The starting design is an 83-residue helical minibinder directed at oxidized purine nucleoside triphosphate hydrolase.

Target: MKKTTLCFLMKDDEILLAAKKRSLSGFDVAIGKWNGIGGKVDEGESIKSAAVRELNEEVGVAALEDNLEEVGNIKFHFKDKPEWAQHMHVFVVRNWEGKPVETEEMKPQWYRHNDIPFDLMWADDKHWLPLVLAGRKVEGEFNFNEDGSAFTDFNVREI

Starting design: MTEEDRKYIEELLEELKGMTPVEIPSKVIDNKDVIQEMELSDEDKAYLYREIIELMKKKSPNDDFLALLQVFIEEVIEGDENQ

Folding the sequences together gives this model.
């Protein structure tokens, strides 16, 4: 099972989102989608270490592992393909060093909670992110069926 | 890219056209060793990746599904160390 991280920097009533810019080497489905900052957890790397590394690589922010509050566990499953399953660890970060910067690959932007562009985000986010913004912790499971359609079966609960 | 590699890639892409969005990543993964031994240029890798993802998009408009599965297609084409 692949493990991934997703971090939301938060201050007052704003969160930091970033949009993937056009890759120099190719096409990416994520181009034009806004999300938190994150990526894959490498072999032998702790989940929090990966989250900190991705924050620095993608937007130039330095955070300590102790600054990361885990607020979500979101799992994605594929019918008859257990090897494709992914477990996303969601963090809120309220303390860091530096200012988010635009890189060749990512464009960061602060959004007020009421202005979050859910229509330009991954479709699962609207089911769990509002709970996180309200200070809640969440657990979610999203199941893809045989034809690859999403959101035919999912569960989100507060924990 | 050699003419034999090009023909192999063209035949693979043609096979993928008849497959479902779930079958396409499975087929691409099954061809990992052959694709990686071709040592494609960055431009040829980008071409192959784009063609595969475009086929999946035509068959399923679900961007979440595509985004989660593109990581496996990237691993076949780019190799794990480029992740």

The binder's fourth helix makes most of the contacts. Its Phe65, Leu68 and Leu69 lie on an aromatic patch formed by the target's Phe76, Phe78, Trp84 and Phe144, while its Asp64 hydrogen-bonds to the target backbone at Ala123 and Asp124. The second helix leans on target Trp84, and the third on target Phe27. All structures and outcomes here are computed, not measured. Each variant is compared with the template, the best design up to that point.

With arginine in place of Ser26 and leucine in place of Ile29, the binder is predicted to bind much more weakly. Ser26 hydrogen-bonds to target Lys81, where arginine could bring like charges together. The variant has no reliable pose, however, so this remains an inference.

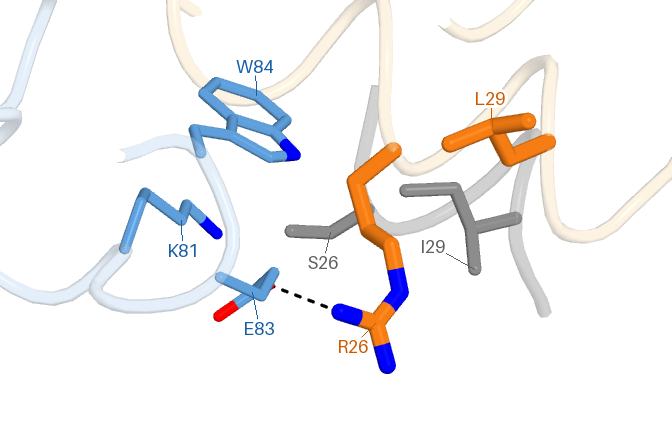
Arg26 and Leu29 near target Lys81 and Trp84, with old side chains gray, new ones orange and target residues blue. Here and below, any dashes link polar atoms that lie close in one sampled model; the discussion ignores those that don't recur across predictions.

Phenylalanine in place of Ser26, with tryptophan in place of Leu69, has a strongly negative predicted effect. Leu69 already rests against target Phe78 and Trp84, and a double ring may not fit there. No dependable pose emerges, and either edit could be responsible.

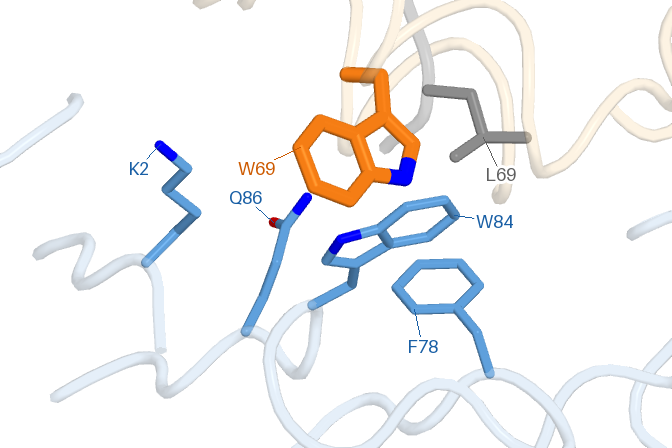
Tryptophan at position 69, with target Phe78 and Trp84.

Threonine in place of Asp42 and glutamate in place of Asp64 are predicted to be very harmful, leaving the placement uncertain. Asp42 has no lasting target contact, so suspicion falls on position 64, where an extra methylene could misalign the hydrogen bonds to the target backbone.

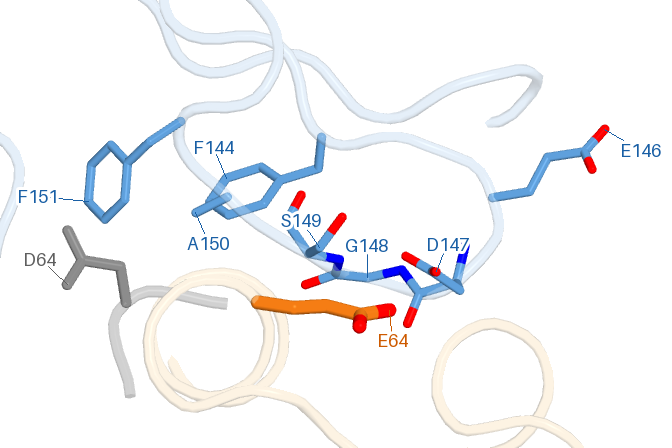
Glu64, overlaid on the template's pose, with target Phe144 and Phe151.

A variant with tyrosine in place of Leu68 and asparagine in place of Gln70 is predicted to bind far more weakly, and finds no convincing pose. A rigid ring may sit poorly among the target's phenylalanines, and the shorter amide may miss Gln70's hydrogen bond to target Asp28.

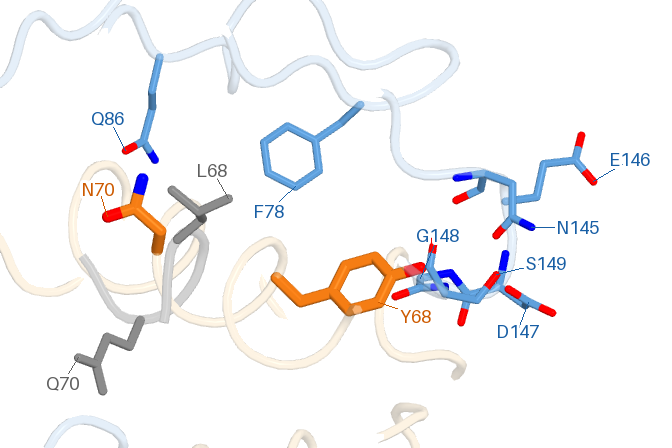
Tyr68 and Asn70, overlaid on the template's pose, with target Phe78 and Gln86.

For asparagine in place of Leu68 and phenylalanine in place of Leu69, the predicted effect is sharply negative, again without a trustworthy pose. Both leucines cover the aromatic patch, which a short polar group and a stiff ring plausibly fit less well.

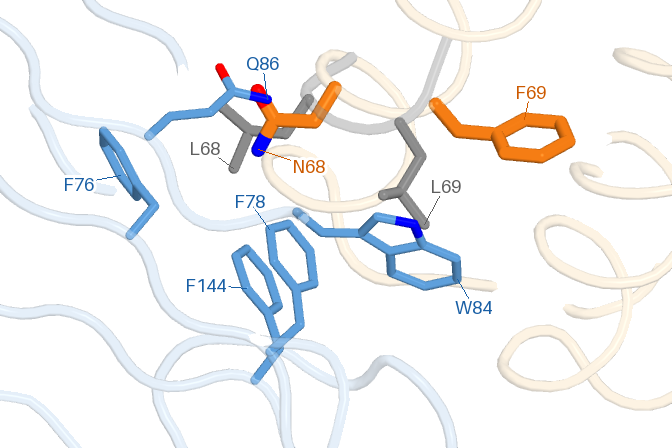
Asn68 and Phe69, overlaid on the template's pose, with target Phe76, Phe78 and Trp84.

With threonine in place of Pro25, arginine in place of Leu68 and aspartate in place of Glu75, the binder is predicted to bind more tightly, and becomes the template. Thr25 stays on target Trp84, and Asp75 keeps the salt bridges to target Lys2 and Lys40. Arg68 retains leucine's contacts, presumably laying its aliphatic stem along the rings. Elsewhere, binder Asn62 gains a hydrogen bond to the backbone of target Gly148, while binder Asp63 loses its salt bridge to target Lys33. No single edit can be credited.

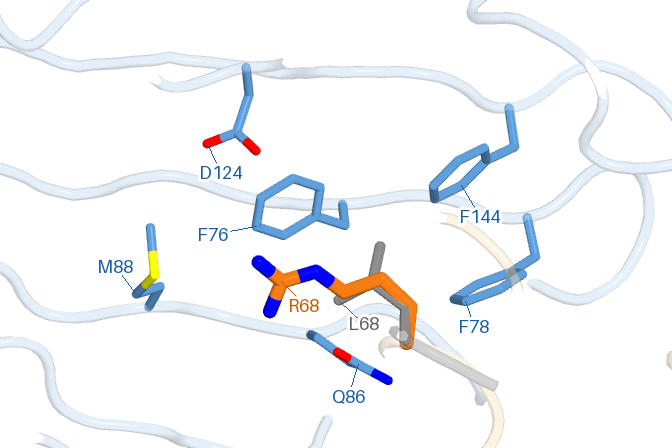
Arginine at position 68, with target Phe76, Phe78, Gln86 and Phe144.

Tyrosine in place of Val22 and leucine in place of Phe72 are predicted to be helpful, and both are carried forward. Valine reaches only target Trp84, whereas tyrosine also meets Phe78, Lys81 and Glu146 and hydrogen-bonds to the Lys79 backbone. Leu72 keeps only Trp84 among phenylalanine's partners, perhaps easing crowding.

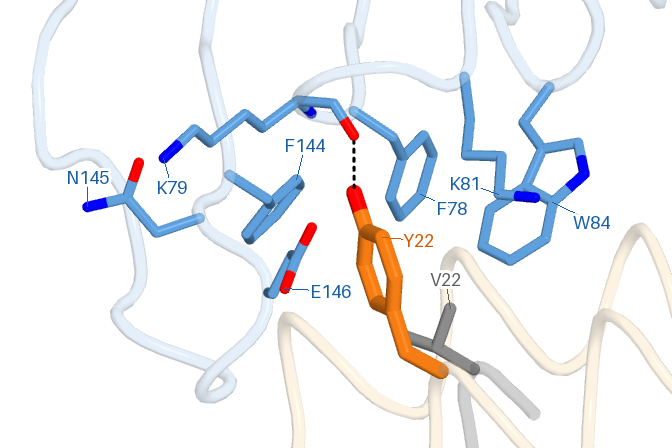
Tyrosine at position 22, with target Phe78, Lys79, Lys81 and Trp84.

Valine in place of Tyr22, with leucine in place of Ile53, leaves predicted binding about the same, and the template stands. Position 22 withdraws to target Trp84, while Leu53 settles on target Phe27. Either these effects cancel, or the previous gain owes more to Leu72 than tyrosine's many contacts suggest.

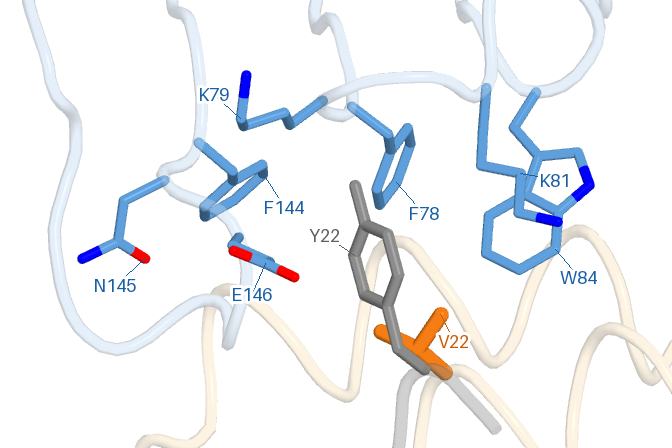
Valine at position 22, with target Phe78, Lys81 and Trp84.

Serine in place of Asp64, glutamine in place of Arg68 and methionine in place of Leu69 are predicted to be harmful. Ser64 hydrogen-bonds to target Ala123 and Asp124 but leaves Trp122, and binder Asn62 loses its bond to target Gly148. Gln68 and Met69 keep their aromatic neighbours, so the contacts do not clearly explain the decline.

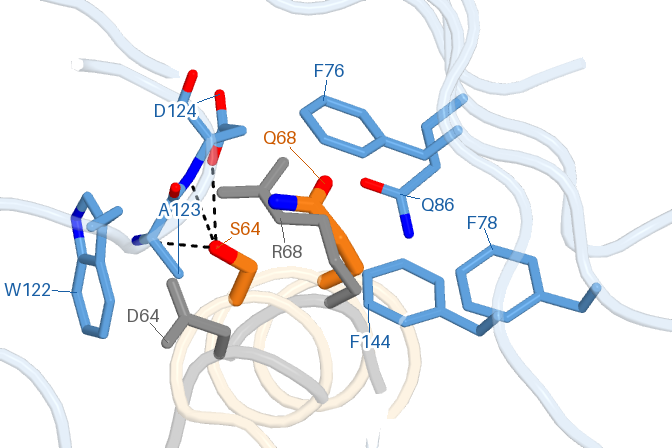
Ser64 and Gln68, with target Phe76, Phe78, Trp122 and Asp124.

Tyrosine in place of Phe65 and lysine in place of Ala67 are predicted to be harmless but bring no gain, and are not kept. Tyr65 preserves the ring's packing and adds a hydrogen bond to the backbone of target Glu146, which may only repay the water its hydroxyl sheds. Lys67, like alanine, touches target Trp122.

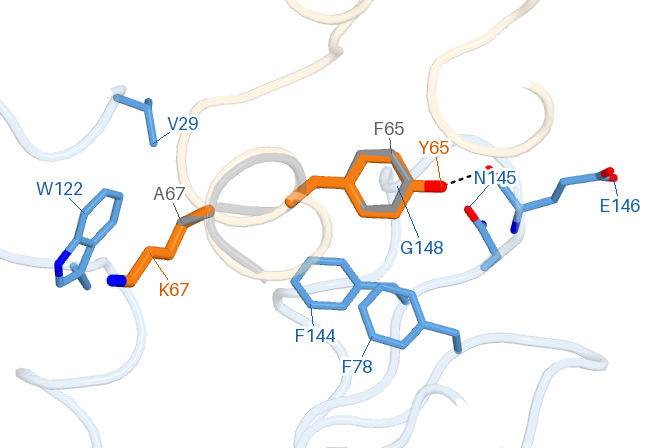
Tyr65 and Lys67, with target Trp122, Phe144 and Glu146.

With aspartate in place of Asn62, alanine in place of Phe65 and valine in place of Asp75, the binder is predicted to bind more weakly. Asp62 drops the hydrogen bond to target Gly148, Ala65 cannot reach target Phe78, and Val75 has no charge to pair with target Lys2. Any of these losses could contribute.

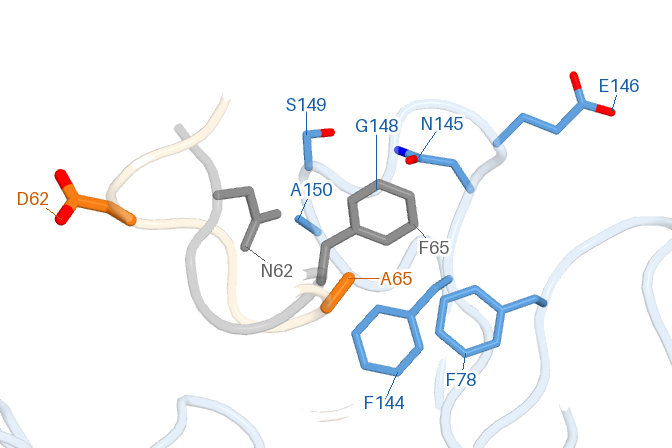
Ala65 and Asp62, with target Phe78, Phe144 and Gly148.

The predicted effect of arginine in place of Tyr22, leucine in place of Asn62 and leucine in place of Phe65 is negative. Arg22 hydrogen-bonds to the target backbone but leaves Phe78, and Leu62 bonds to target Gly148 through its main chain. Leu65 keeps phenylalanine's partners, though trading rings away may loosen packing on the aromatic patch.

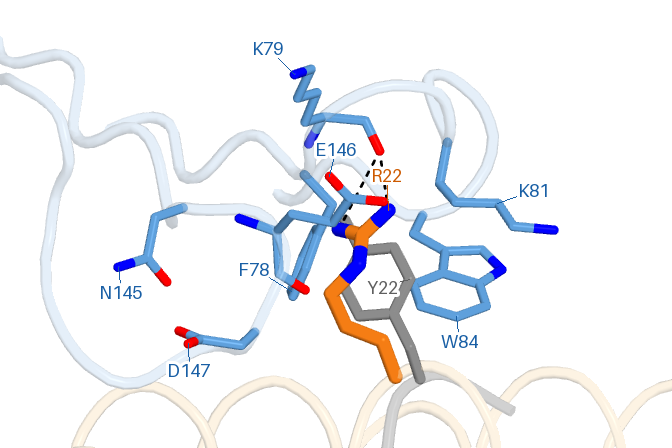
Arginine at position 22, with target Phe78, Lys79, Trp84 and Glu146.

Glutamine in place of Leu66 and glycine in place of Gln70 make little predicted difference, so the template is unchanged. Gln66 still touches target Val29, but Gly70 gives up hydrogen bonds to target Asp28 and Val29. These seem dispensable, or are offset as binder Asp63 regains its salt bridge to target Lys33.

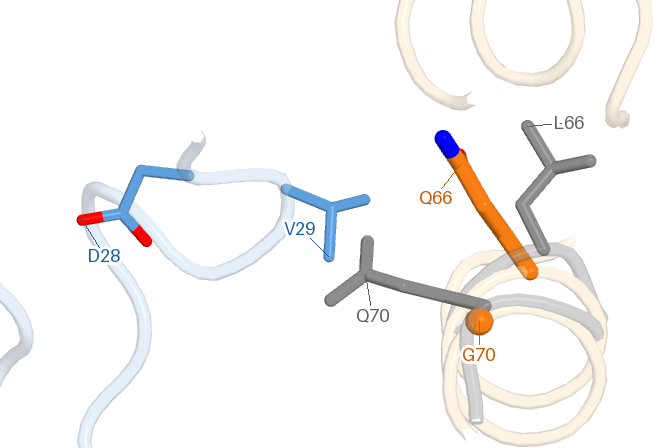
Gly70 and Gln66, with target Asp28 and Val29.

A variant with arginine in place of Lys57 and glycine in place of Ala67 is predicted to bind more tightly, and becomes the template. Arg57 brushes the target loop from Phe27 to Val29, where lysine has no steady hold, and Gly67 only grazes target Val29 and Trp122. Binder Asp63 now lies against target Lys33. The helix may sit more comfortably, but such light contacts do not explain the gain.

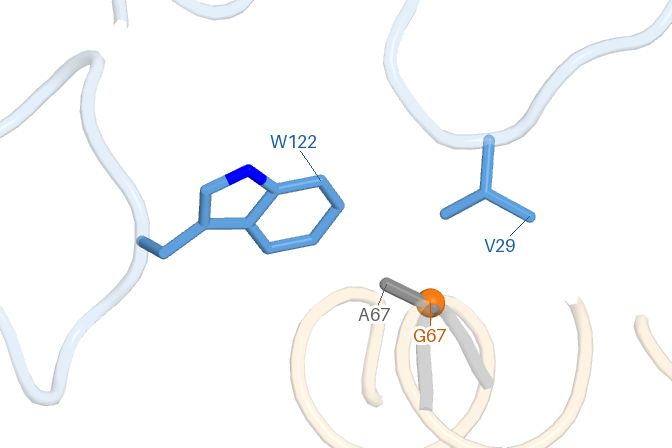
Glycine at position 67, with target Val29 and Trp122.

Glycine in place of Glu39 and leucine in place of Ile53 are predicted to be neutral, and are not retained. Position 39 stays clear of the target, and Leu53 again makes firmer contact with target Phe27 without evident benefit.

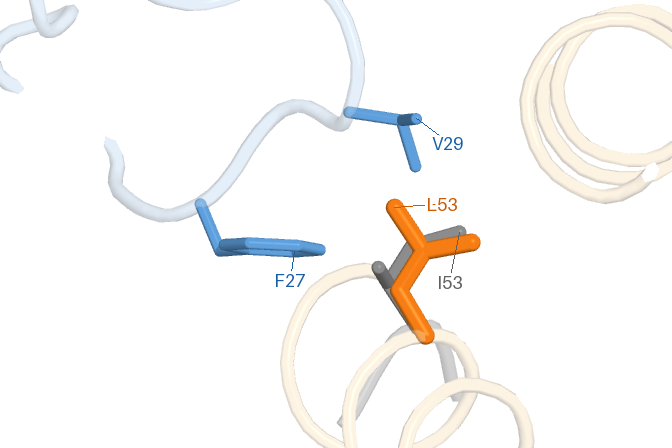
Leucine at position 53, with target Phe27 and Val29.

With lysine in place of Arg50, leucine in place of Ile53 and methionine in place of Glu54, predicted binding hardly moves, and the template stays. Lys50 leaves target Phe27, Leu53 only skims it, and Met54 takes over glutamate's contact with it. This part of the interface appears tolerant.

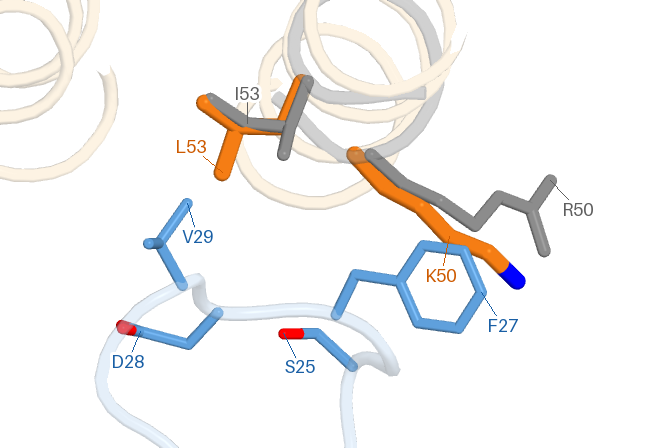
Lys50 and Leu53, with target Ser25 and Phe27.

Serine in place of Tyr22, alanine in place of Leu69 and glutamate in place of Asn82 are predicted to be very harmful. Ser22 and Ala69 both lose target Trp84 and largely uncover Phe78, probably leaving a gap over the aromatic patch. Glu82 also forfeits a hydrogen bond to target Glu43, whose charge it now shares.

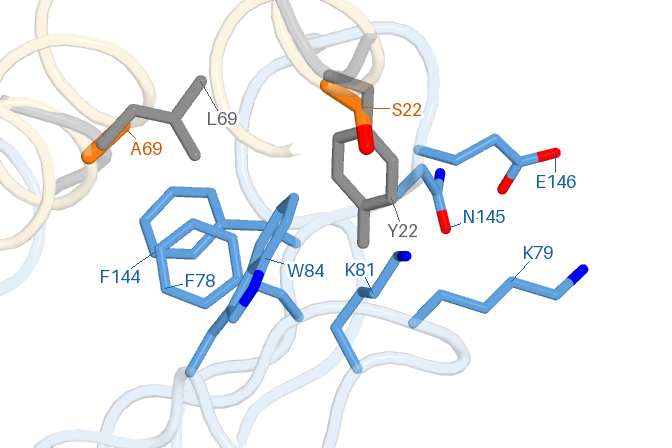
Ser22 and Ala69, with target Phe78 and Trp84.

With arginine in place of Tyr22, serine in place of Leu66 and glutamine in place of Glu74, the binder is predicted to bind much more weakly. Arg22 again leaves target Phe78, and Ser66 lets go of target Val29. The pose shifts, breaking the bonds from binder Asn62 and Asp64 to the target backbone. Those losses apparently outweigh both Gln74's relief of repulsion near target Asp28 and a new salt bridge from binder Arg68 to target Asp125.

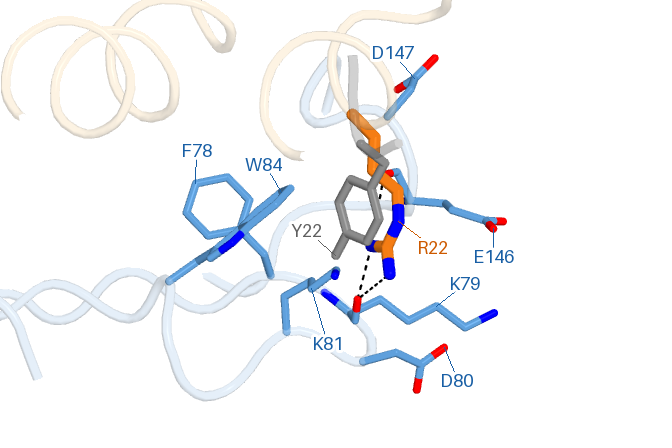
Arginine at position 22, with target Phe78, Lys81, Trp84 and Asp147.

The best design therefore carries Tyr22, Thr25, Arg57, Gly67, Arg68, Leu72 and Asp75. It is predicted to bind far more tightly than the starting design, with a confidently modelled interface.

Final design: MTEEDRKYIEELLEELKGMTPYEITSKVIDNKDVIQEMELSDEDKAYLYREIIELMRKKSPNDDFLGRLQVLIEDVIEGDENQ

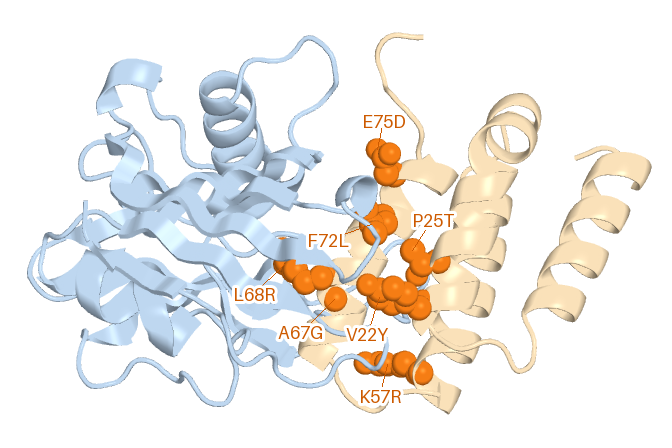
The final complex, with the target pale blue, the binder pale orange and side chains that differ from the start as orange spheres.

Although the edits come in groups, the predictions consistently favor a binder that covers the target's Phe76, Phe78, Trp84 and Phe144. That means a ring at binder position 65, a long flexible arginine at 68, leucines at 69 and 72, and tyrosine or valine at 22. Around this core they favor Asn62 and Asp64 bonded to the target backbone, an acid at 75 facing target Lys2 and Lys40, and a side chain at 66 long enough to reach target Val29. Glycine at 67 accompanies a gain alongside Arg57, while positions 50, 53, 54 and 70 appear forgiving. The edits to avoid, each seen only with others, are bulky residues at 26, rings or alanine at 69, tyrosine or asparagine at 68, arginine or serine at 22, glutamate or serine at 64, and loss of the ring at 65.